A glutamate lies among hydrophobic side chains on a strand of this target, a charged group in otherwise oily surroundings. The target is a glycosyl hydrolase 115 C-terminal domain-containing protein from Clostridiaceae, possibly just one domain of it, and the binder is a 114-residue nanobody. Every structure and outcome here comes from prediction rather than experiment.

Target sequence: MDVAIKFPICNIIACEDIAINSEQKMYICNPFTGSSGKIMKRFFTYTVIQGIPNGEQIFKIQLLDSGNKLVKQTDETKVKVEENLIRAKTQWTNIMFQQSGEHSLRVLLKCNNFFEVIGSSNLYIK

Starting nanobody: QVQLVETGGGLVQPGGSLRLSCTASGFAVSSYSMTWYRQAPGKQRELVAVISRFDGSTNYTDSVRGRFTISRDNTKNMVYLQMNSLKPEDTAVYYCNVFLNTSWGQGTQVTVSS

Predicted complex (target, then binder):
């Protein structure tokens, strides 16, 4: 039996923009953990998943309200994983929040016909 | 030292039941999403059931939904698979693991035969 558990490390951060310069360097512009308003016309999330198996992987991201009800989710994203790493930029548009409080962004990975949460981040809505 | 030991397999007639147990040591089963996989002869290993570390919710592959139940006992550091209404197509070696972990134990053989 191996002495180590291998489980992916998943980080997701919300931000106002993601820019990529001519040298393929990525800039996370104005990251945030909340909003003072209940309407967000456009924002981005940047997702990094480390230690994920190589090959075709499918993931999605869910935004849940303070009562754990779905506000919005992304379409399924197919990625051909190399070097055990996913880096993904996701655009969110026209998000209207029905409730204040602690919301969550959840990253879900498909395994067979399941989606399993592999990471999350909080987003507070005033 | 991390170990996962599967027990409870055996020979059973169609329509019967078995309860598989997984004893974990070296980590807490509550800290990870725990899974049962199975591998039938000549087939790839497939995920059967999962119990989430985030909220304790469970999910199942379609062929076992309604017949199998995954559960855990955090006090005993064990994971279970209750298998009811067994069918010959459930014949396989069953493995317990942490979700996406690549190291496998010996598994436990379940054989459903008339």
């Amino acid at each position: 039996m191996d002495v180590a558990i291998k489980f992916p490390i998943c980080n997701i951060i919300a931000c106002e923009d993601i820019a990529i310069n001519s040298e393929q360097k990525m800039y996370i512009c104005n990251p945030f953990t909340g909003s003072s308003g209940k309407i967000m016309k456009r924002f981005f999330t940047y997702t990094v998943i480390q230690g994920i198996p190589n090959g075709e992987q499918i993931f999605k991201i869910q935004l849940l309200d303070s009562g754990n009800k779905l506000v919005k989710q992304t379409d399924e994203t197919k990625v051909k994983v190399e070097e055990n790493l996913i880096r993904a930029k996701t655009q969110w548009t026209n998000i209207m929040f029905q409730q204040s409080g602690e919301h969550s962004l959840r990253v879900l990975l498909k395994c067979n016909n399941f989606f399993e949460v592999i990471g999350s981040s909080n987003l507070y809505i005033k | 030292q991390v170990q996962l030991v599967e027990t409870g397999g055996g020979l059973v007639q169609p329509g019967g039941s078995l309860r598989l147990s997984c004893t974990a040591s070296g980590f807490a089963v509550s800290s990870y999403s725990m899974t049962w996989y199975r591998q039938a002869p000549g087939k790839q290993r497939e995920l059967v059931a999962v119990i989430s570390r985030f909220d304790g919710s469970t999910n199942y592959t379609d062929s076992v939904r309604g017949r199998f139940t995954i559960s855990r006992d955090n006090t005993k550091n064990m994971v279970y698979l209750q298998m009811n209404s067994l069918k010959p197509e459930d014949t396989a070696v069953y493995y317990c693991n942490v979700f996406l972990n690549t190291s496998w134990g010996q598994g436990t053989q379940v054989t459903v035969s008339s």

Numbering runs sequentially along each chain, without an antibody scheme. The glutamate is the target's E116, and it begins hydrogen-bonded to the binder's S33. The binder's CDR2 and CDR3 cover the neighboring strand residues, while CDR1 meets the target's N-terminal loop at I5 and F7. Each design mutates the parent sequence, meaning the best binder so far.

R53W, in CDR2, lowers predicted affinity. The arginine only grazes the target's F7, E116 and I118, and with tryptophan the complex cannot be modelled with confidence. Such sparse contacts do not explain the loss, and the parent sequence stays as it is.

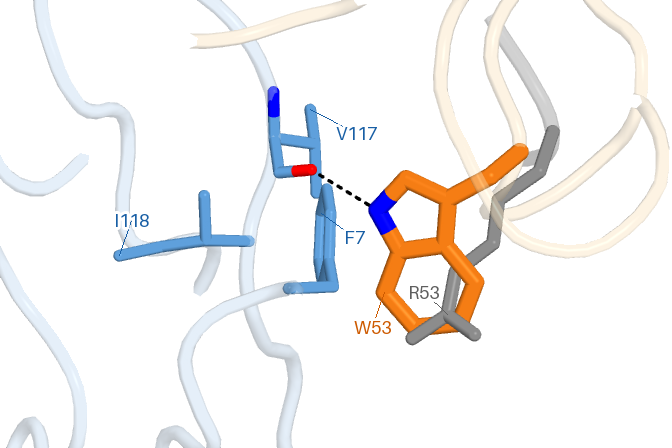
R53W beside target F7, V117 and I118, with the old side chain gray, the new one orange and target residues blue. Throughout, dashed lines are the polar contacts of just the one model drawn; the text goes by what most predictions agree on, which may be fewer bonds.

With Y32V+V50I, the modelled interaction gets stronger. In CDR1, valine keeps the tyrosine's contact with target F7 but gives up I5. In CDR2, isoleucine adds a carbon against the same target residues, F114 and E116. The binder's S52 gains a hydrogen bond to E116, while its V2 leaves target V3. Either mutation could be responsible, and both enter the parent sequence.

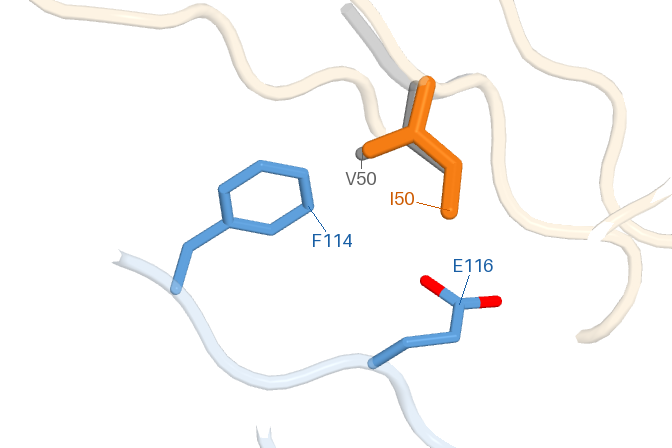
V50I with target F114 and E116.

Predicted affinity is lower for F54I. The CDR2 phenylalanine rests against target V117, and the isoleucine version yields no reliable binding arrangement. In this setting the loop may need the broad ring to settle on the strand, so F54 stays.

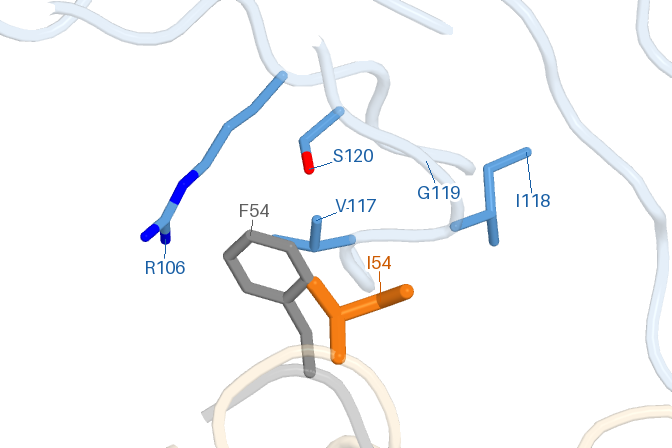
F54I with target R106, V117, I118, G119 and S120.

R53W, now made alongside V32 and I50, raises predicted affinity sharply. Where arginine merely brushes the target, tryptophan forms a hydrogen bond to the backbone of target V117, a bond its ring NH is suited to donate. The two intervening mutations may have created room for the ring or shifted the loop toward the strand. W53 is carried forward, and it shows how much a mutation's effect can depend on its background.

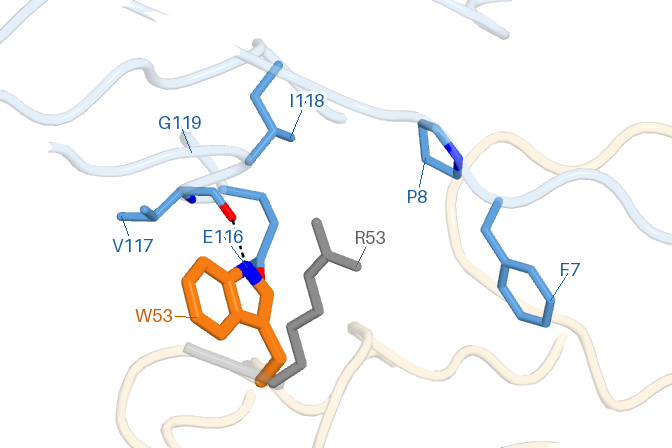
R53W with target F7, P8, E116, V117, I118 and G119.

L100P, in CDR3, strengthens the modelled interaction. Leucine contacts the target's P8, P53 and L109, and proline keeps all three while adding I52. Elsewhere, binder V32 reaches target P8 and W53 spreads onto I118 and G119, although binder V98 loses F7. Proline's compact ring plausibly suits this hydrophobic patch while stiffening the loop. It joins the parent sequence.

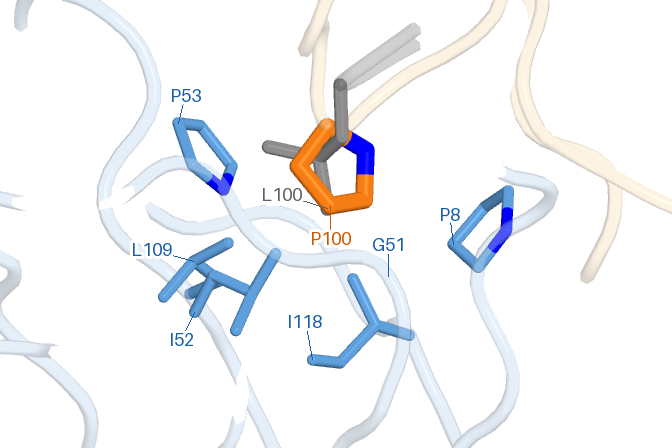
L100P with target P8, G51, I52, P53, L109 and I118.

V32P makes the modelled interaction much weaker. The binder's valine lies against target F7 and P8, whereas the proline variant has no dependable placement. Proline removes a backbone NH and restricts backbone angles, which may distort CDR1 right beside S33 and its hydrogen bond. Valine is retained.

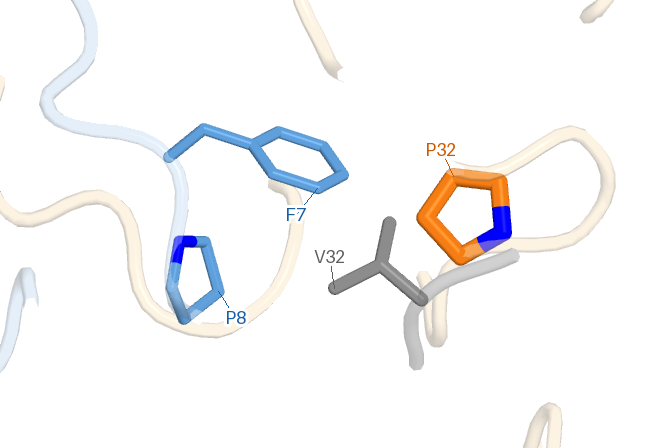
V32P laid onto the parent's pose, with target F7 and P8.

For F27I+N101V, predicted affinity falls. Isoleucine in CDR1 still meets target F7, and valine in CDR3, like the asparagine it replaces, hardly reaches target P53. The binder's V98 loses its contact with P8. Giving up an aromatic partner for F7 could be costly, but the two effects cannot be separated, and neither mutation is kept.

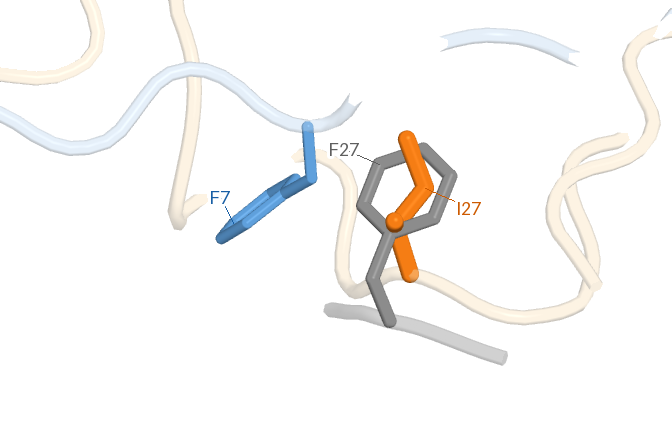
F27I with target F7.

F99L brings a large drop in predicted affinity. This CDR3 phenylalanine spans the target's L109, C111, E116 and I118, and without it the prediction finds no convincing complex. Leucine is also hydrophobic, but probably lacks the reach and flat face needed to cover both strands. F99 stays.

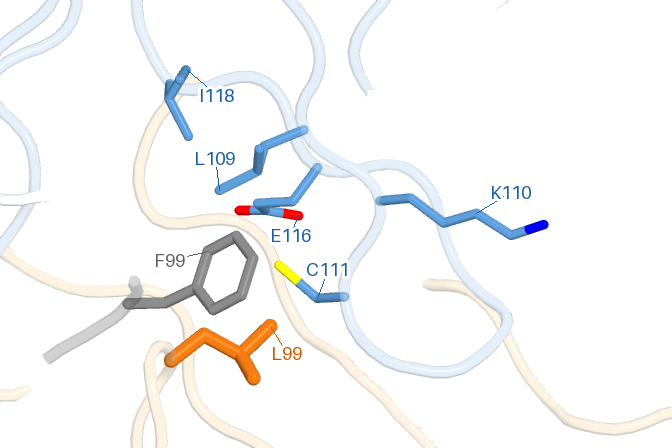
F99L with target L109, K110, C111, E116 and I118.

The modelled interaction is also far weaker with S33L. The CDR1 serine sits against target E116 and hydrogen-bonds to it, while the leucine variant cannot be positioned reliably. Leucine has no hydroxyl and takes more space, so it likely crowds the carboxylate while depriving it of a partner. The parent keeps its serine.

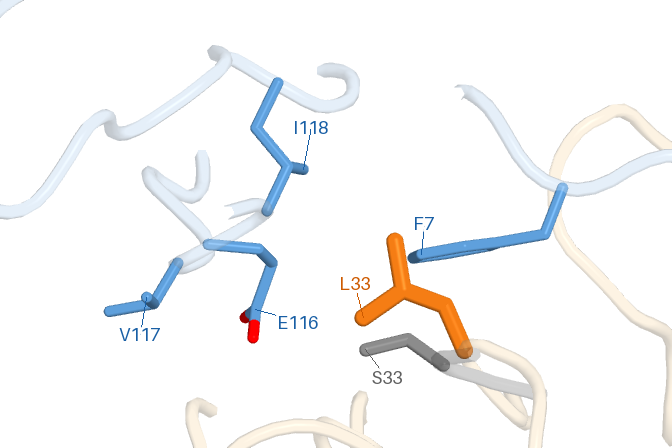
S33L with target F7, E116, V117 and I118.

F54I, revisited with W53 and P100 in place, gives higher predicted affinity. Phenylalanine here contacts the target's R106, V117 and S120, and isoleucine retains the first two. Binder W53 trades I118 for V117, and P100 lets go of target P53. Perhaps, with tryptophan now holding CDR2 to the strand, a smaller neighbor lets it seat better. I54 passes into the parent sequence.

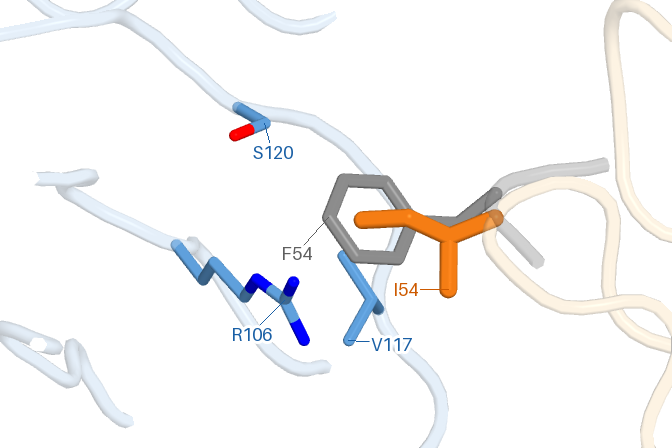
F54I with target R106, V117 and S120.

F27L weakens the modelled interaction. Both side chains touch target F7, so the contacts alone do not distinguish them. Taken with the earlier isoleucine design, the result suggests that an aromatic ring suits F7, or supports CDR1, better than an aliphatic chain. F27 remains.

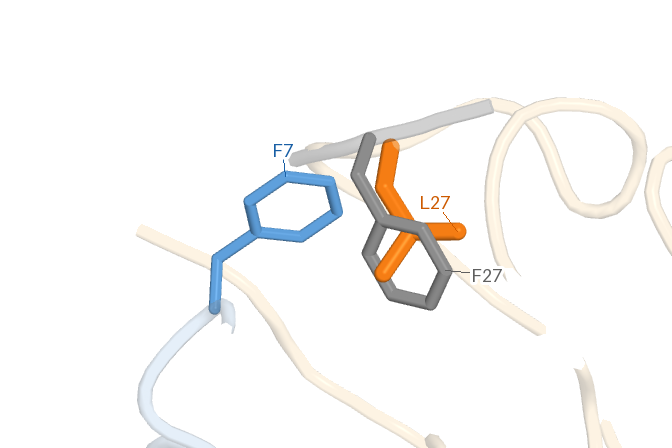
F27L with target F7.

Predicted affinity declines with S52G. Serine in CDR2 hydrogen-bonds to target E116, which glycine scarcely contacts, and binder I54 also loses target R106. The missing hydroxyl and a more flexible loop are both plausible causes, and the mutation is set aside.

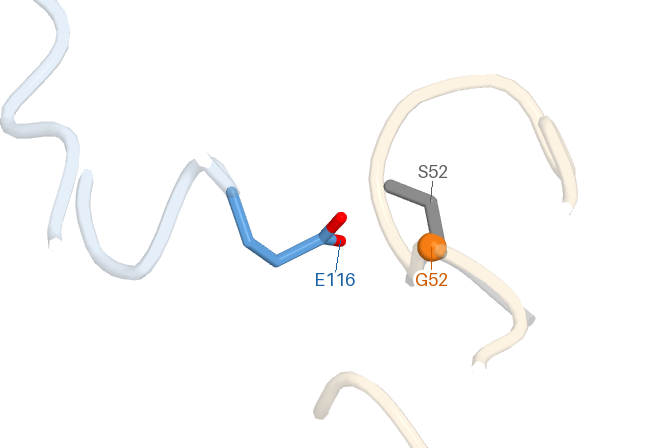
S52G with target E116.

N59T, at the end of CDR2, leaves predicted affinity much lower. Threonine lies against target F114 just as asparagine does. Farther away, binder N101 picks up target I5 and binder T102 loses I52. These small shifts do not account for so large a change. N59 is kept.

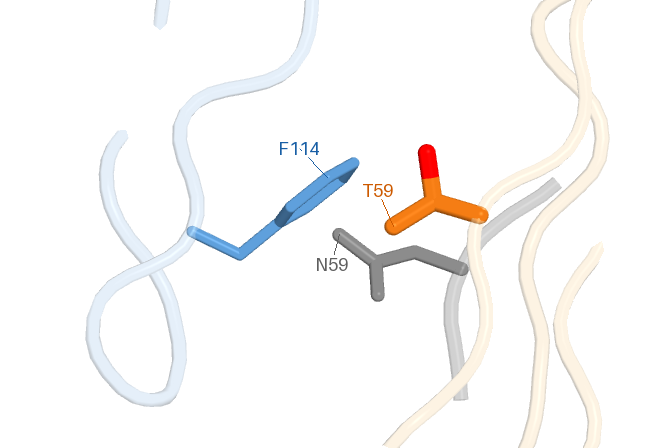
N59T with target F114.

With N101Y, the modelled interaction gets considerably weaker. Asparagine makes only glancing contact with target P53, whereas tyrosine hydrogen-bonds to the backbone of target K6 and F7 and leans on K6, F7 and P8. Binder P100 regains target P53, but T102 loses I52. The large ring may gain its contacts by displacing CDR3 or the target's loop, so a busier interface need not be a better one. Asparagine stays.

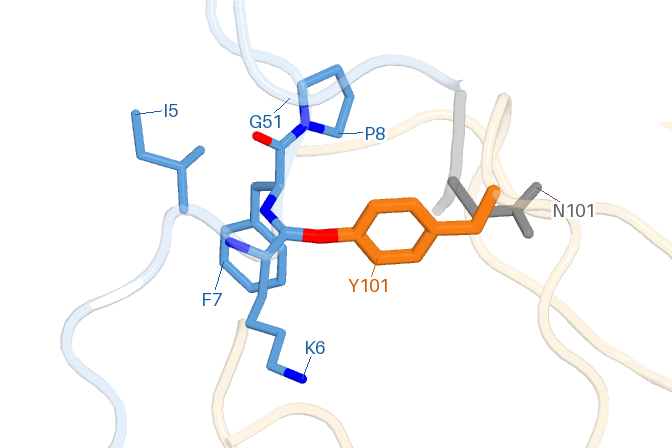
N101Y with target I5, K6, F7, P8 and G51.

F27P cuts predicted affinity steeply. The phenylalanine's contact with target F7 gives way to a complex too uncertain to interpret. Like leucine and isoleucine, proline lacks the aromatic ring, and it may also bend CDR1 out of shape. The parent sequence is unchanged.

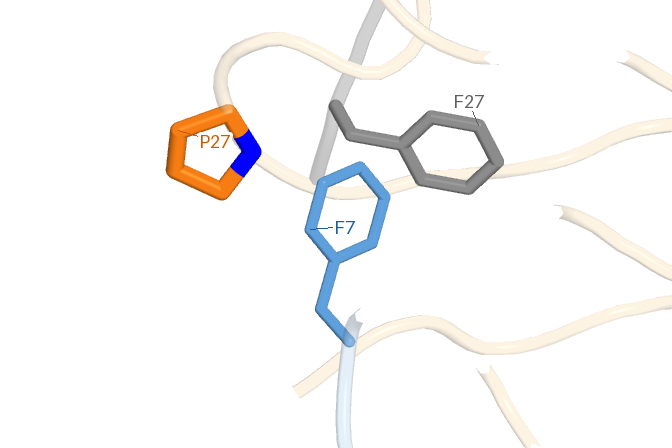
F27P laid onto the parent's pose, with target F7.

F99L, repeated now that I54 is present, again makes the modelled interaction far weaker. Phenylalanine still covers the target's L109, C111, E116 and I118, and leucine again produces no trustworthy pose. The preference for the ring holds in both backgrounds, and F99 remains.

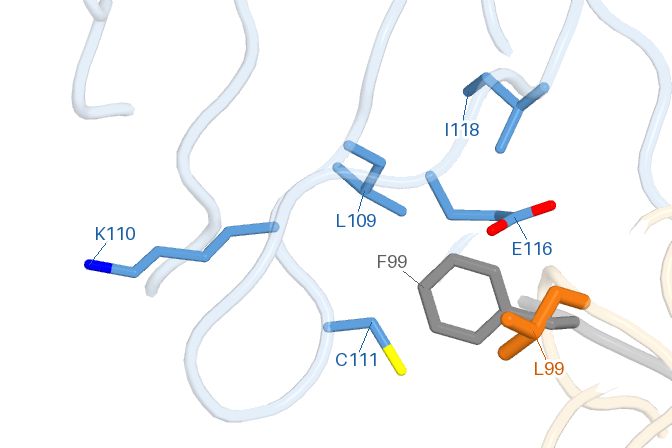
F99L laid onto the parent's pose, with target L109, K110, C111, E116 and I118.

I50V, which restores the starting residue, sends predicted affinity far lower. Isoleucine sits against target F114 and E116, and with valine the binder has no well-defined placement. This isolates half of the earlier double mutation: in the present background the extra carbon matters, probably by filling space beside F114. I50 is retained.

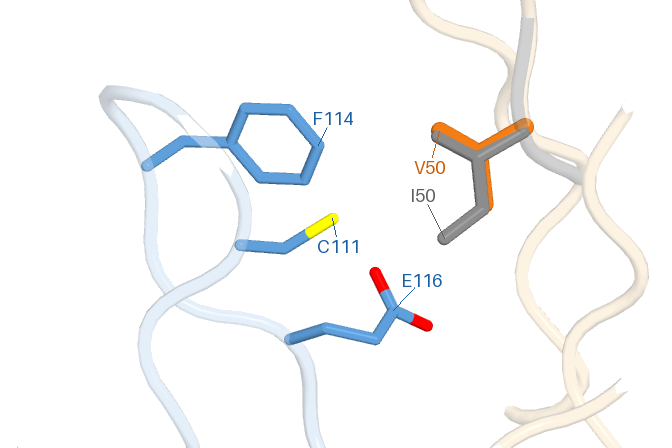
I50V laid onto the parent's pose, with target C111, F114 and E116.

The best design overall carries Y32V+V50I+R53W+F54I+L100P. Its predicted affinity is far higher than that of the starting nanobody, and its interface is modelled with confidence.

Final nanobody: QVQLVETGGGLVQPGGSLRLSCTASGFAVSSVSMTWYRQAPGKQRELVAIISWIDGSTNYTDSVRGRFTISRDNTKNMVYLQMNSLKPEDTAVYYCNVFPNTSWGQGTQVTVSS

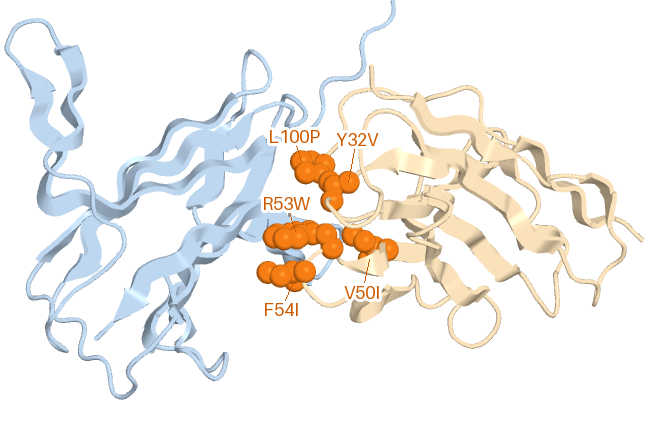
The whole final complex, with the target pale blue, the binder pale orange and side chains that differ from the start as orange spheres.

Against this target, the predictions favor small hydroxyl side chains at binder positions 33 and 52 to hydrogen-bond with E116, surrounded by closely fitted hydrophobic residues. Phenylalanine at 99 covers the target's L109, C111 and I118, while isoleucine at 50 and asparagine at 59 meet F114. Tryptophan at 53 bonds to the V117 backbone, with isoleucine at 54 beside it, though each helps only once other mutations are in place. On the target's loops, the predictions favor phenylalanine at binder position 27 and valine at 32 against F7, and proline at 100 against P8 and I52. They disfavor proline at 27 or 32, removing either serine's hydroxyl, shrinking 27, 50 or 99, threonine at 59, and a bulky tyrosine at 101, even though it adds contacts.